# Reading a Helical Interface: A Minibinder Against a Bacterial Repressor

The target is a transcriptional repressor from *Desulfomonile tiedjei*; the sequence shown may be one domain of it. Every structure and binding effect described here was inferred by computation, not observed in an experiment.

Target sequence: MAHNEDQFRQEKIAAFRQVCKQYGIKVTPQRLEIFLEVVRSNNHPTAEDVFELVRKKLPTISLDTVYRTLSTLAECGLVAKVYIIQDRTRFDPNVAHHHHLVCVRCKAIADFQWPELDEVPLPPCVETWGRADAKHLQVLGVCAKCLGQREGATQEPHLKR

Starting binder, 82 residues: SEKIKELKELHLEFMKNPKFIKYVKEIYGDDEEEIEKFMNLGDLSDEEIKDLFGFVLDVMLIFAAYFGVSDDLIRRLKKLAQ

Predicted structure:
């Protein structure tokens, strides 16, 4: 476990450095640590989530610095942005093409792959509109955990007036 | 300049730890010029150290969080970061 965790970290740092060199981005301890917090996450953190974790080590870091860094990392492909309509932007360490299941109650995001859908051509209206650079499916619903909790005991009554 | 003096003193203490040296090289990779500047921080001018101050402090803070350092060094780092 300790050897695997250290090897995992070293591999991620090496990959980070290679991409930063490719894109002309200076490697800094702030940028590296922000990247590593996304990679460690088993969920799809927001910039605020990442900020709260990083500031435990770097107390002078600002949320703006974290957000700008995450945007830069997304531009160079080290993380992926997850756009959920009417929610904050989230960041995904899994840069391979995939799709998302989104619980509208707990906001948990799960990854899934659907290679057959990836191959379906976009409708002609997209070509008329412009250049499509990516497509992603989001399946919105209520996860099994939330379905069990909601059917429990804590539903608040709807009040009139 | 009080902060620069303290940064230099902390740098000397951190450089005694071979794990810290390894960590710094992981950050810089093959950038031998930047590694040399970091390793010889005490030889740099105050203006050069001002430009590197945040970077050097952040390296120390993150290293301390990952690997642990003495309570005295943690206290001094946190004071310098304010």
């Amino acid at each position: 476990m300790a050897h695997n965790e250290d090897q995992f970290r070293q591999e991620k740092i090496a990959a980070f450095r290679q991409v930063c060199k490719q894109y002309g981005i200076k490697v800094t301890p702030q940028r590296l640590e922000i990247f590593l917090e996304v990679v460690r996450s088993n969920n799809h953190p927001t910039a605020e989530d990442v900020f709260e974790l990083v500031r435990k080590k770097l107390p002078t870091i600002s949320l703006d610095t974290v957000y700008r860094t995450l945007s830069t990392l997304a531009e160079c492909g080290l993380v992926a942005k997850v756009y959920i309509i009417q929610d904050r932007t989230r960041f995904d360490p899994n840069v391979a093409h995939h799709h998302h299941l989104v619980c509208v109650r707990c906001k948990a995001i799960a990854d899934f792959q659907w290679p057959e859908l990836d191959e379906v051509p976009l409708p002609p209206c997209v070509e008329t509109w412009g250049r499509a650079d990516a497509k992603h499916l989001q399946v919105l619903g209520v996860c099994a955990k939330c379905l069990g909790q909601r059917e429990g005991a804590t539903q608040e009554p709807h009040l009139k007036r | 300049s009080e902060k620069i003096k303290e940064l230099k003193e902390l740098h000397l203490e951190f450089m005694k730890n071979p794990k810290f040296i390894k960590y710094v090289k992981e950050i810089y990779g093959d950038d031998e010029e930047e590694i040399e500047k970091f390793m010889n921080l005490g030889d740099l001018s105050d203006e050069e150290i001002k430009d590197l101050f945040g970077f050097v402090l952040d390296v120390m803070l993150i290293f301390a969080a990952y690997f642990g350092v003495s309570d005295d060094l943690i206290r001094r780092l946190k004071k310098l970061a304010q």

The starting design was a small helical protein, and its fourth helix supplied most of the modelled interface. There, Phe55, Asp58, Val59, Leu61 and Ile62 lay against the target's Pro29 and Leu58 and their neighbors. Asp58 also hydrogen-bonded to target Gln30. Further along, Ala65 rested on target Lys57, while Tyr66 hydrogen-bonded to target Glu33 and Arg40. The second helix added Glu26, which paired with target Arg9 in a salt bridge and reached target Arg17 through a backbone hydrogen bond.

Each candidate below was compared with the reference, meaning the best design up to that point.

## 1. A65R

The edit A65R replaced a small residue on helix 4 whose only contact was with target Lys57. Entry: A65R, binder against the target, a large predicted regression from the reference, which stayed as it was. The modelled Arg65 still touched Lys57, and its side chain hydrogen-bonded to the backbone of target Lys56, but Tyr66 lost its contact with target Arg40. A likely reason is bulk: a long side chain had to fit where a methyl group had been.

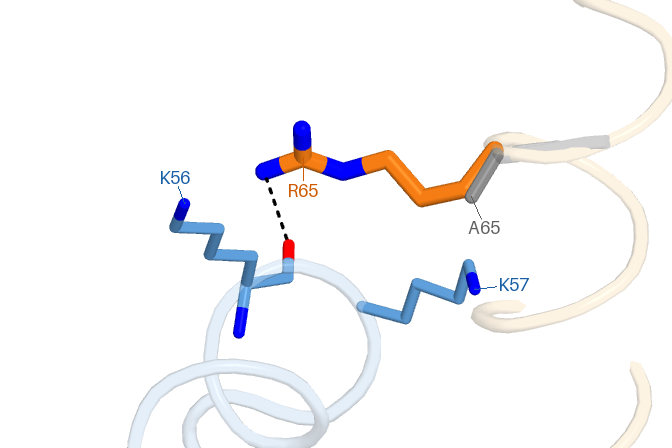
Close-up of A65R beside target Lys56 and Lys57, with the old side chain in gray, the new one in orange and the target's residues in blue. Only one of the repeated predictions is pictured each time, with dashes for its possible hydrogen bonds; a bond that most other predictions lack is treated as absent in the text.

## 2. I27M/Y28R/A65V

On helix 2, Ile27 made only marginal contact with target Arg17, Val27 and Leu32, and Tyr28 only grazed Arg17. Ala65 again sat on target Lys57. Quick pass on I27M/Y28R/A65V: the trio was predicted to hurt binding badly, and the reference was kept. Met27 now touched target Pro29, and Val65 held Lys57. Arg28 hydrogen-bonded to the backbone of target Val27 but came close to target Lys26. That meeting of two positive charges may have contributed, though the three edits cannot be separated.

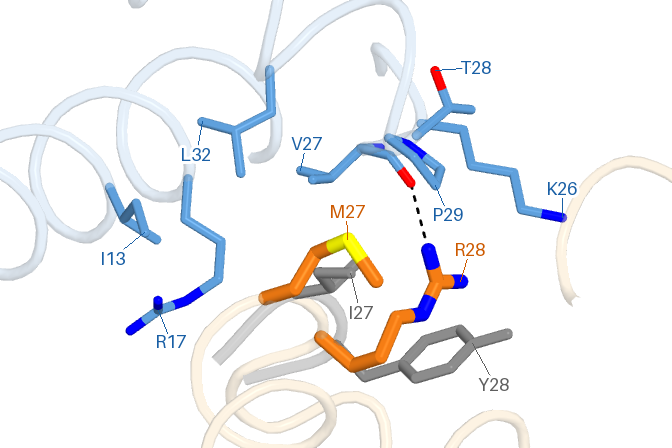
Close-up of I27M and Y28R near target Lys26, Val27, Pro29 and Leu32.

## 3. Y66L

Tyr66, on helix 4, hydrogen-bonded to target Glu33 and Arg40 and lay against both, as well as against Lys57. The Y66L variant was predicted to engage the target less strongly than the reference did, so Tyr66 was retained. Leu66 kept only the Lys57 contact. Leucine has no hydroxyl group and cannot hydrogen-bond through its side chain, which probably explains much of the loss.

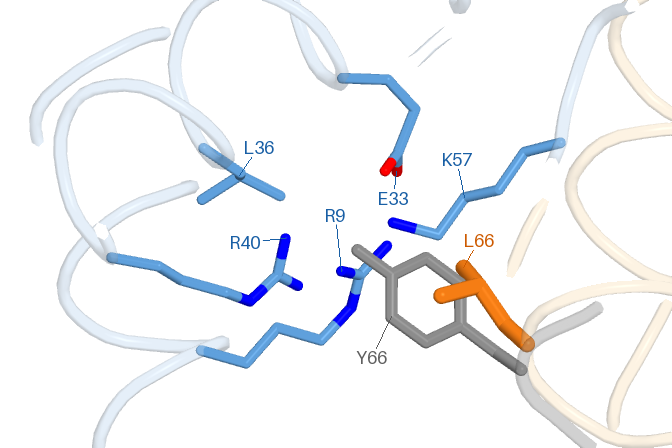
Close-up of Y66L with target Glu33, Arg40 and Lys57.

## 4. E26Y/D58V/L61M

This candidate changed three contact residues. Glu26 made the salt bridge with target Arg9 and the backbone hydrogen bond to Arg17; Asp58 touched target Pro29 and Leu58 and hydrogen-bonded to Gln30; Leu61 touched Leu58. Introducing E26Y/D58V/L61M gave a large predicted decline in binding, and the reference stood. The model did not place any of the new side chains reliably, so their contacts cannot be read. Two acidic groups were lost together, a plausible cost beside Arg9 and Gln30, but the share of each edit is unknown.

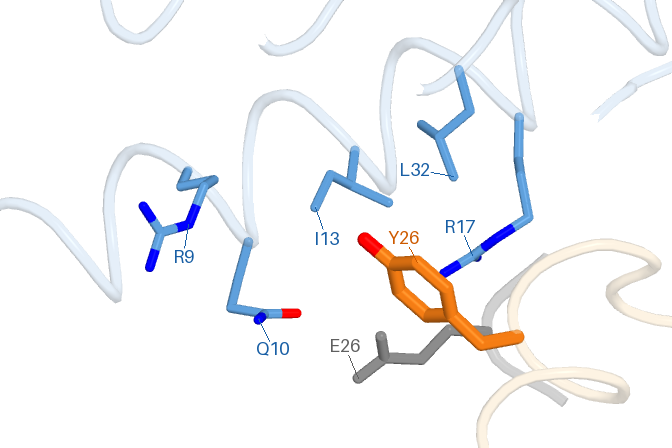
Close-up of E26Y near target Arg9 and Arg17.

## 5. L61F

Leu61, on helix 4, touched target Leu58 alone. Per the model, L61F probably enhanced recognition of the target, a clear gain, and Phe61 was carried forward into the reference. The new ring reached both Leu58 and Pro59, although Tyr66 gave up its packing against target Arg40. The larger aromatic surface probably suited this nonpolar patch better.

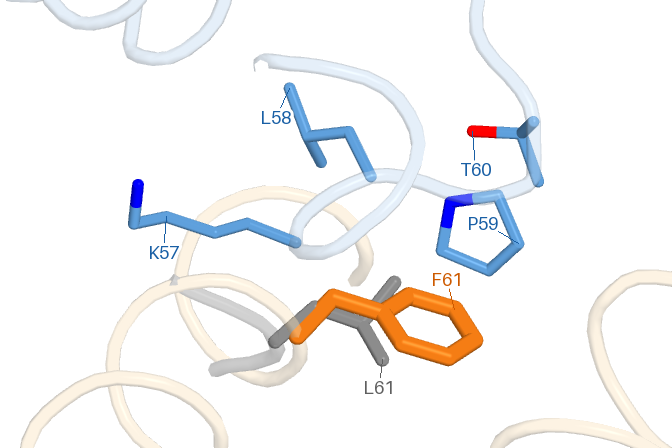
Close-up of L61F against target Leu58 and Pro59.

## 6. S1N/F61I/Y66K

Ser1, at the start of the chain, had no lasting contact with the target. Phe61 covered target Leu58 and Pro59, and Tyr66 hydrogen-bonded to Glu33 and Arg40 while lying against Glu33 and Lys57. Were the binder to take on S1N/F61I/Y66K, the predicted result would be a large loss of binding; the reference was unchanged. None of the three new side chains had a dependable modelled position. Losing two aromatic rings at once may have mattered, but this candidate cannot say which loss weighed more.

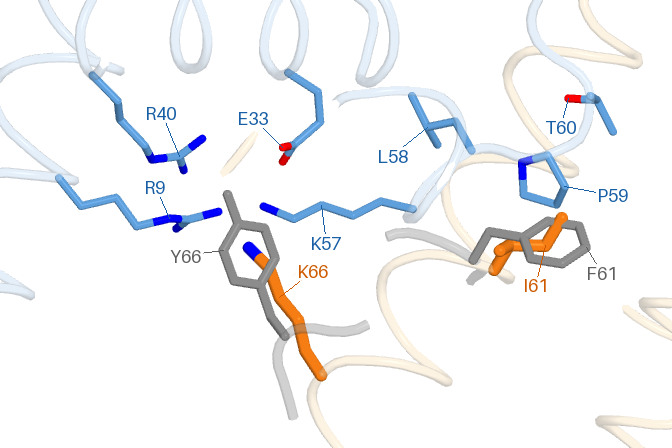
Close-up of F61I and Y66K near target Glu33, Arg40, Leu58 and Pro59.

## 7. K78L

Lys78, on helix 5, had no lasting contact with the target. Entry: K78L, binder against the target, essentially no predicted change from the reference, which kept its lysine. Leu78 came only marginally close to target Pro59. With so little contact before or after, a neutral result is unsurprising.

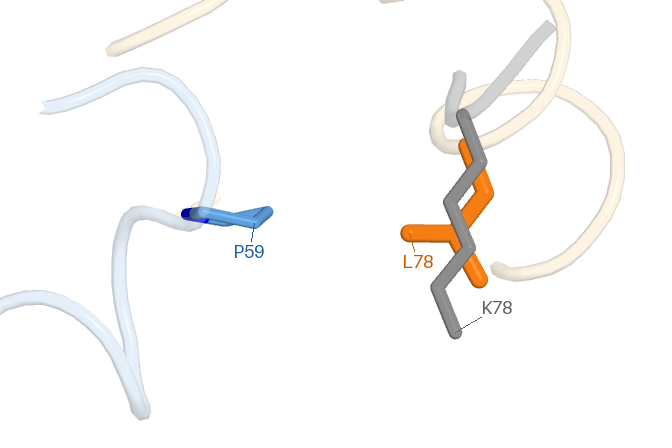
Close-up of K78L near target Pro59.

## 8. D58K

Asp58 lay against target Pro29, Gln30 and Leu58 and hydrogen-bonded to Gln30 and Thr60. Quick pass on D58K: the edit was predicted to hurt binding, and aspartate stayed in the reference. Lys58 still touched the same three residues, but both hydrogen bonds were gone. Contact alone was apparently not enough here; the lost polar pairing is the likely cause.

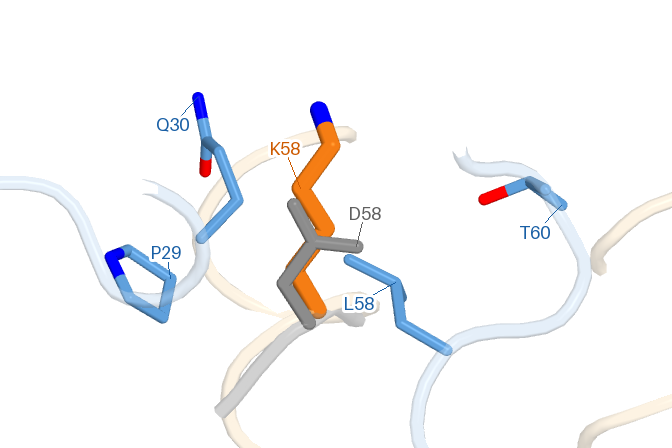
Close-up of D58K with target Pro29, Gln30, Leu58 and Thr60.

## 9. F61I

This edit tested position 61 by itself, where Phe61 touched target Leu58 and Pro59. The F61I variant was predicted to engage the target less strongly than the reference did, and Phe61 was kept. Ile61 touched Leu58 but no longer reached Pro59. Isoleucine is nonpolar too, so the smaller side chain, rather than any change in polarity, probably accounts for the loss.

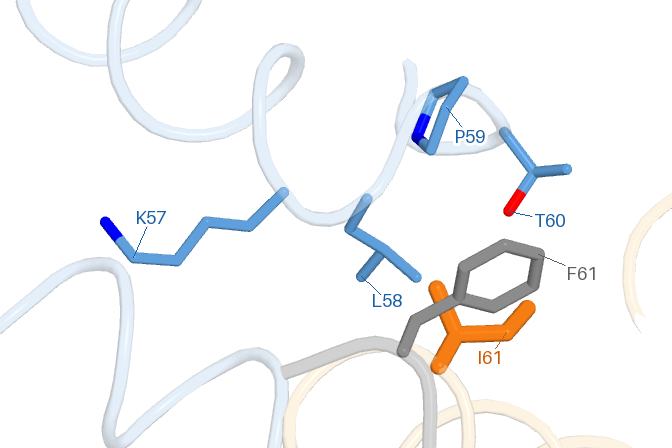
Close-up of F61I with target Leu58 and Pro59.

## 10. Y66R

Tyr66 hydrogen-bonded to target Glu33 and Arg40 and lay against Glu33 and Lys57. Introducing Y66R brought no real predicted shift in binding, and the reference kept its tyrosine. Arg66 lost all of those contacts and lay instead against target Arg9, another positive charge. That would ordinarily look unfavorable, so the contacts do not explain why this edit was tolerated when leucine was not.

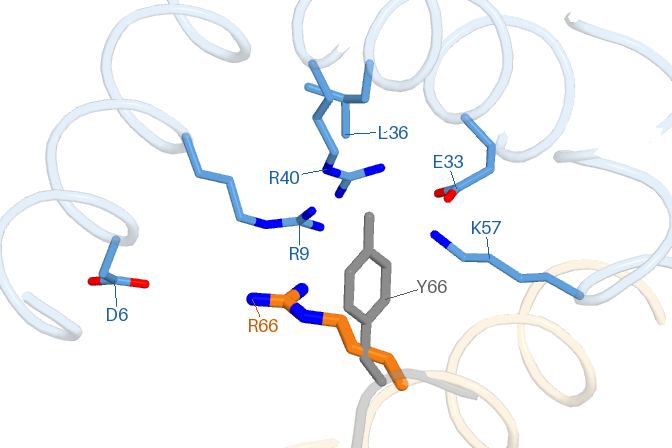
Close-up of Y66R near target Arg9, Glu33, Arg40 and Lys57.

## 11. K22E

Lys22, on helix 2, came only marginally close to target Gln10. Per the model, K22E probably left recognition of the target intact, and the reference was not altered. Glu22 had no lasting contact. Even a reversal of charge seems to matter little where the side chain hardly meets the target.

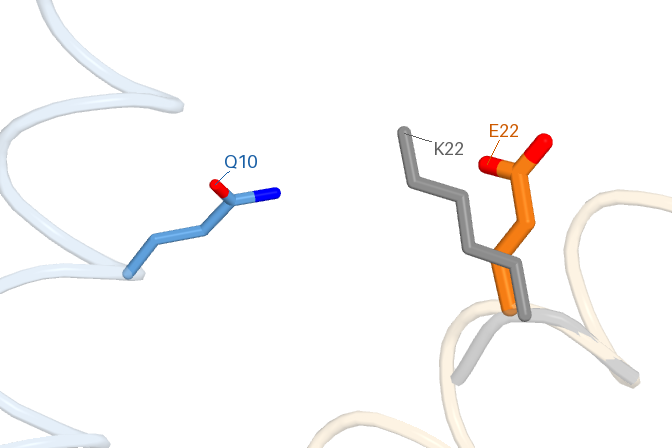
Close-up of K22E near target Gln10.

## 12. K22M/A65I/A81P

Lys22 had its marginal approach to target Gln10, Ala65 rested on target Lys57, and Ala81, on helix 5, just reached Thr60. Were the binder to take on K22M/A65I/A81P, the predicted result would be a large loss of binding; the reference was retained. Met22 made no lasting contact, Ile65 still touched Lys57, and Pro81 packed against Thr60. The contacts do not show the fault. Proline fits poorly within helices and may have contributed, but the edits were not separated.

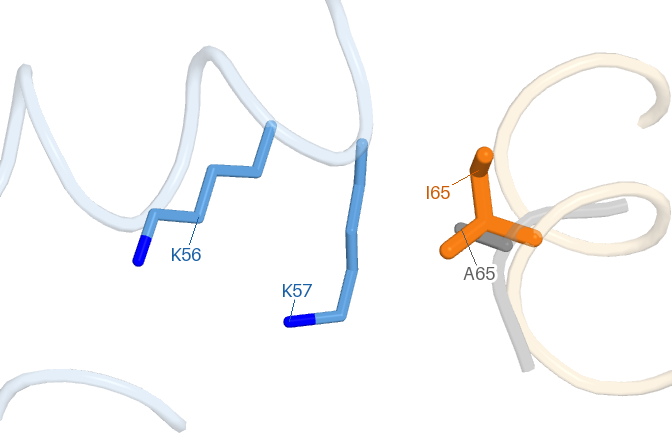
Close-up of A65I near target Lys56 and Lys57.

## 13. I27L/L52M/I62V

Ile27 made marginal contact with target Arg17, Val27 and Leu32. Leu52, on helix 4, had no lasting contact, while Ile62 touched Pro29, Glu33 and Leu58. Entry: I27L/L52M/I62V, binder against the target, a clear predicted improvement on the reference. All three edits were carried forward. Leu27 now lay against Pro29, Val62 kept Glu33 and Leu58 but gave up Pro29, and Phe55 gained contact with target Lys26. Met52 still made no lasting contact. The firmer nonpolar contact at position 27 may have helped, but the gain belongs to the group.

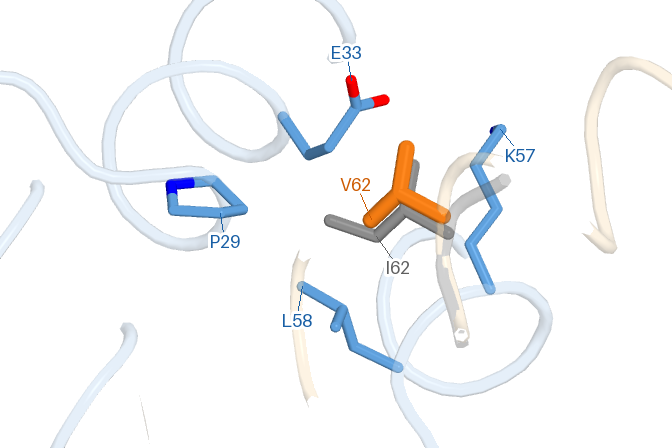
Close-up of I62V with target Pro29, Glu33 and Leu58.

## 14. E34F

Glu34, on helix 3, had no lasting contact with the target. Quick pass on E34F: it was predicted to be close to binding-neutral, and the reference kept glutamate. Phe34 made no lasting contact either. Nearby, Leu27 gained target Leu32 and Tyr28 gained Val27 and Thr28, while Tyr23 lost Arg9. These gains and losses may roughly have offset one another.

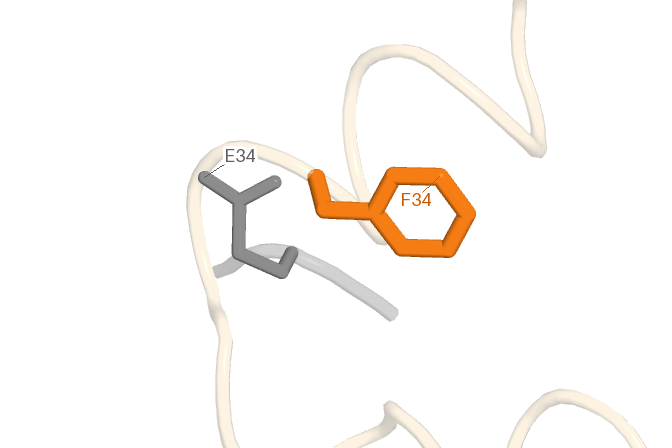
Close-up of E34F, with no target residue near enough to be drawn.

## 15. F55E

Phe55 lay against target Lys26, Thr28 and Pro29. The F55E variant was predicted to engage the target more strongly than the reference did, a clear gain, and Glu55 was carried forward. It formed a salt bridge with Lys26 while still touching Thr28 and Pro29. Elsewhere, Asp30 paired with target Lys21, and Glu34 with Lys26. Acidic side chains facing these lysines probably account for the benefit.

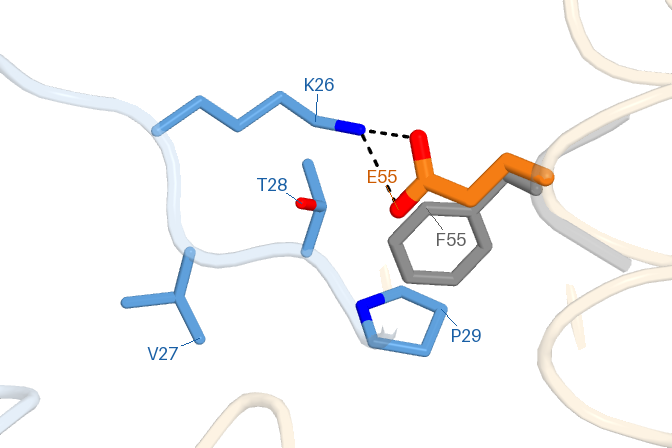
Close-up of F55E with target Lys26, Thr28 and Pro29.

## 16. Y23I/E26K/L27S

Tyr23 touched target Arg9. Glu26 held its salt bridge with Arg9 and backbone hydrogen bond to Arg17, despite lying near the like-charged Asp6. Leu27 covered Pro29 and Leu32. Introducing Y23I/E26K/L27S gave a large predicted decline in binding, and the reference stood. Ile23 made no lasting contact, Lys26 kept the backbone bond and touched Leu32, and Ser27 kept only Pro29. Tyr28 gained Pro29, but Glu55 lost its packing on Thr28 and Pro29, and Tyr66 lost Glu5. The missing salt bridge to Arg9 is a plausible part of the cost, not a proven one.

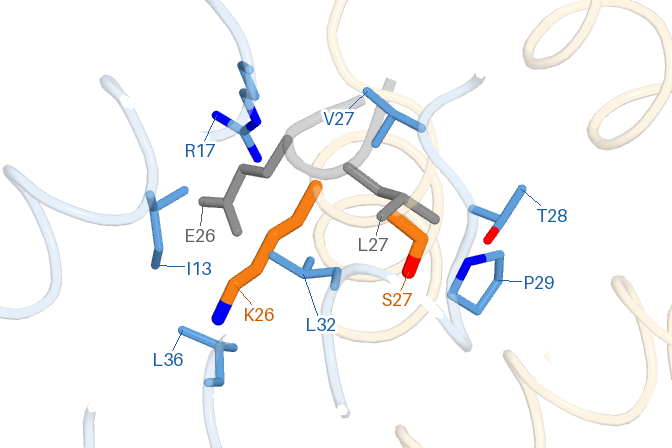
Close-up of E26K and L27S near target Arg17, Pro29 and Leu32.

## 17. F67G

Phe67, on helix 4, lay against target Asp6. Per the model, F67G probably impaired recognition of the target, a clear loss, and Phe67 remained in the reference. Gly67 made no lasting contact, and Tyr66 lost its packing on Glu33. Glycine has no side chain to replace the ring's contact, the likeliest reason for the decline.

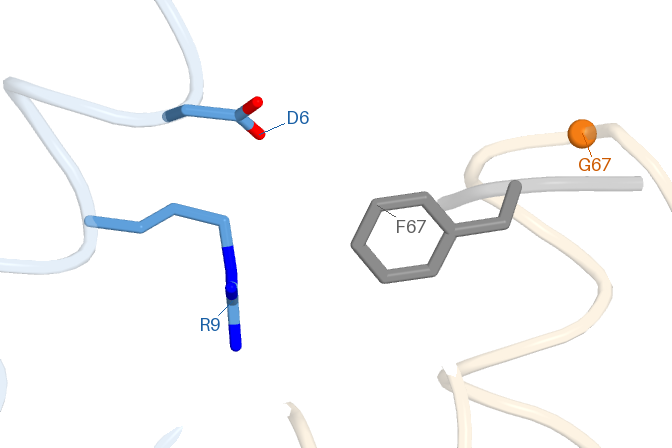
Close-up of F67G near target Asp6 and Arg9.

## The best design

The best design was the reference established by F55E. It carried I27L, L52M, F55E, L61F and I62V, and its predicted binding was far better than that of the start.

Final binder: SEKIKELKELHLEFMKNPKFIKYVKELYGDDEEEIEKFMNLGDLSDEEIKDMFGEVLDVMFVFAAYFGVSDDLIRRLKKLAQ

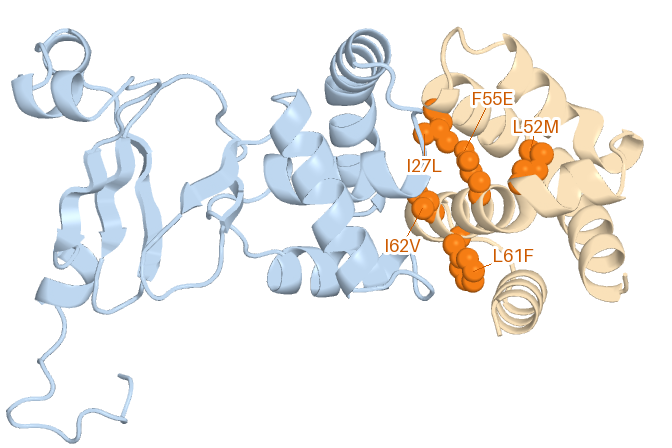
The whole final complex, with the target in pale blue, the binder in pale orange and the side chains that differ from the start as orange spheres.

## What this target wants from a binder

The predictions favor a helix 4 that combines nonpolar and acidic side chains. Position 61 favors phenylalanine, which outperformed both leucine and isoleucine beside target Leu58 and Pro59. Position 58 favors aspartate, which can hydrogen-bond to Gln30; lysine kept the contacts but lost ground. Position 55 favors glutamate, facing Lys26. Phenylalanine at 67 is worth keeping over glycine.

Position 66 is less simple. Tyrosine did better than leucine, but arginine was about as good, so an aromatic ring is not strictly required. At position 65, alanine is the safest choice: arginine alone was very costly, while valine and isoleucine appeared only in groups that failed.

On helix 2, Glu26 opposite Arg9 and a nonpolar residue at 27 look sensible, but the evidence comes from grouped edits. Val59 touches Pro29 and was never varied. Positions 22 and 78 tolerated single changes and offer little leverage. The main things to avoid are bulk at 65, loss of the acid at 58, and smaller side chains at 61.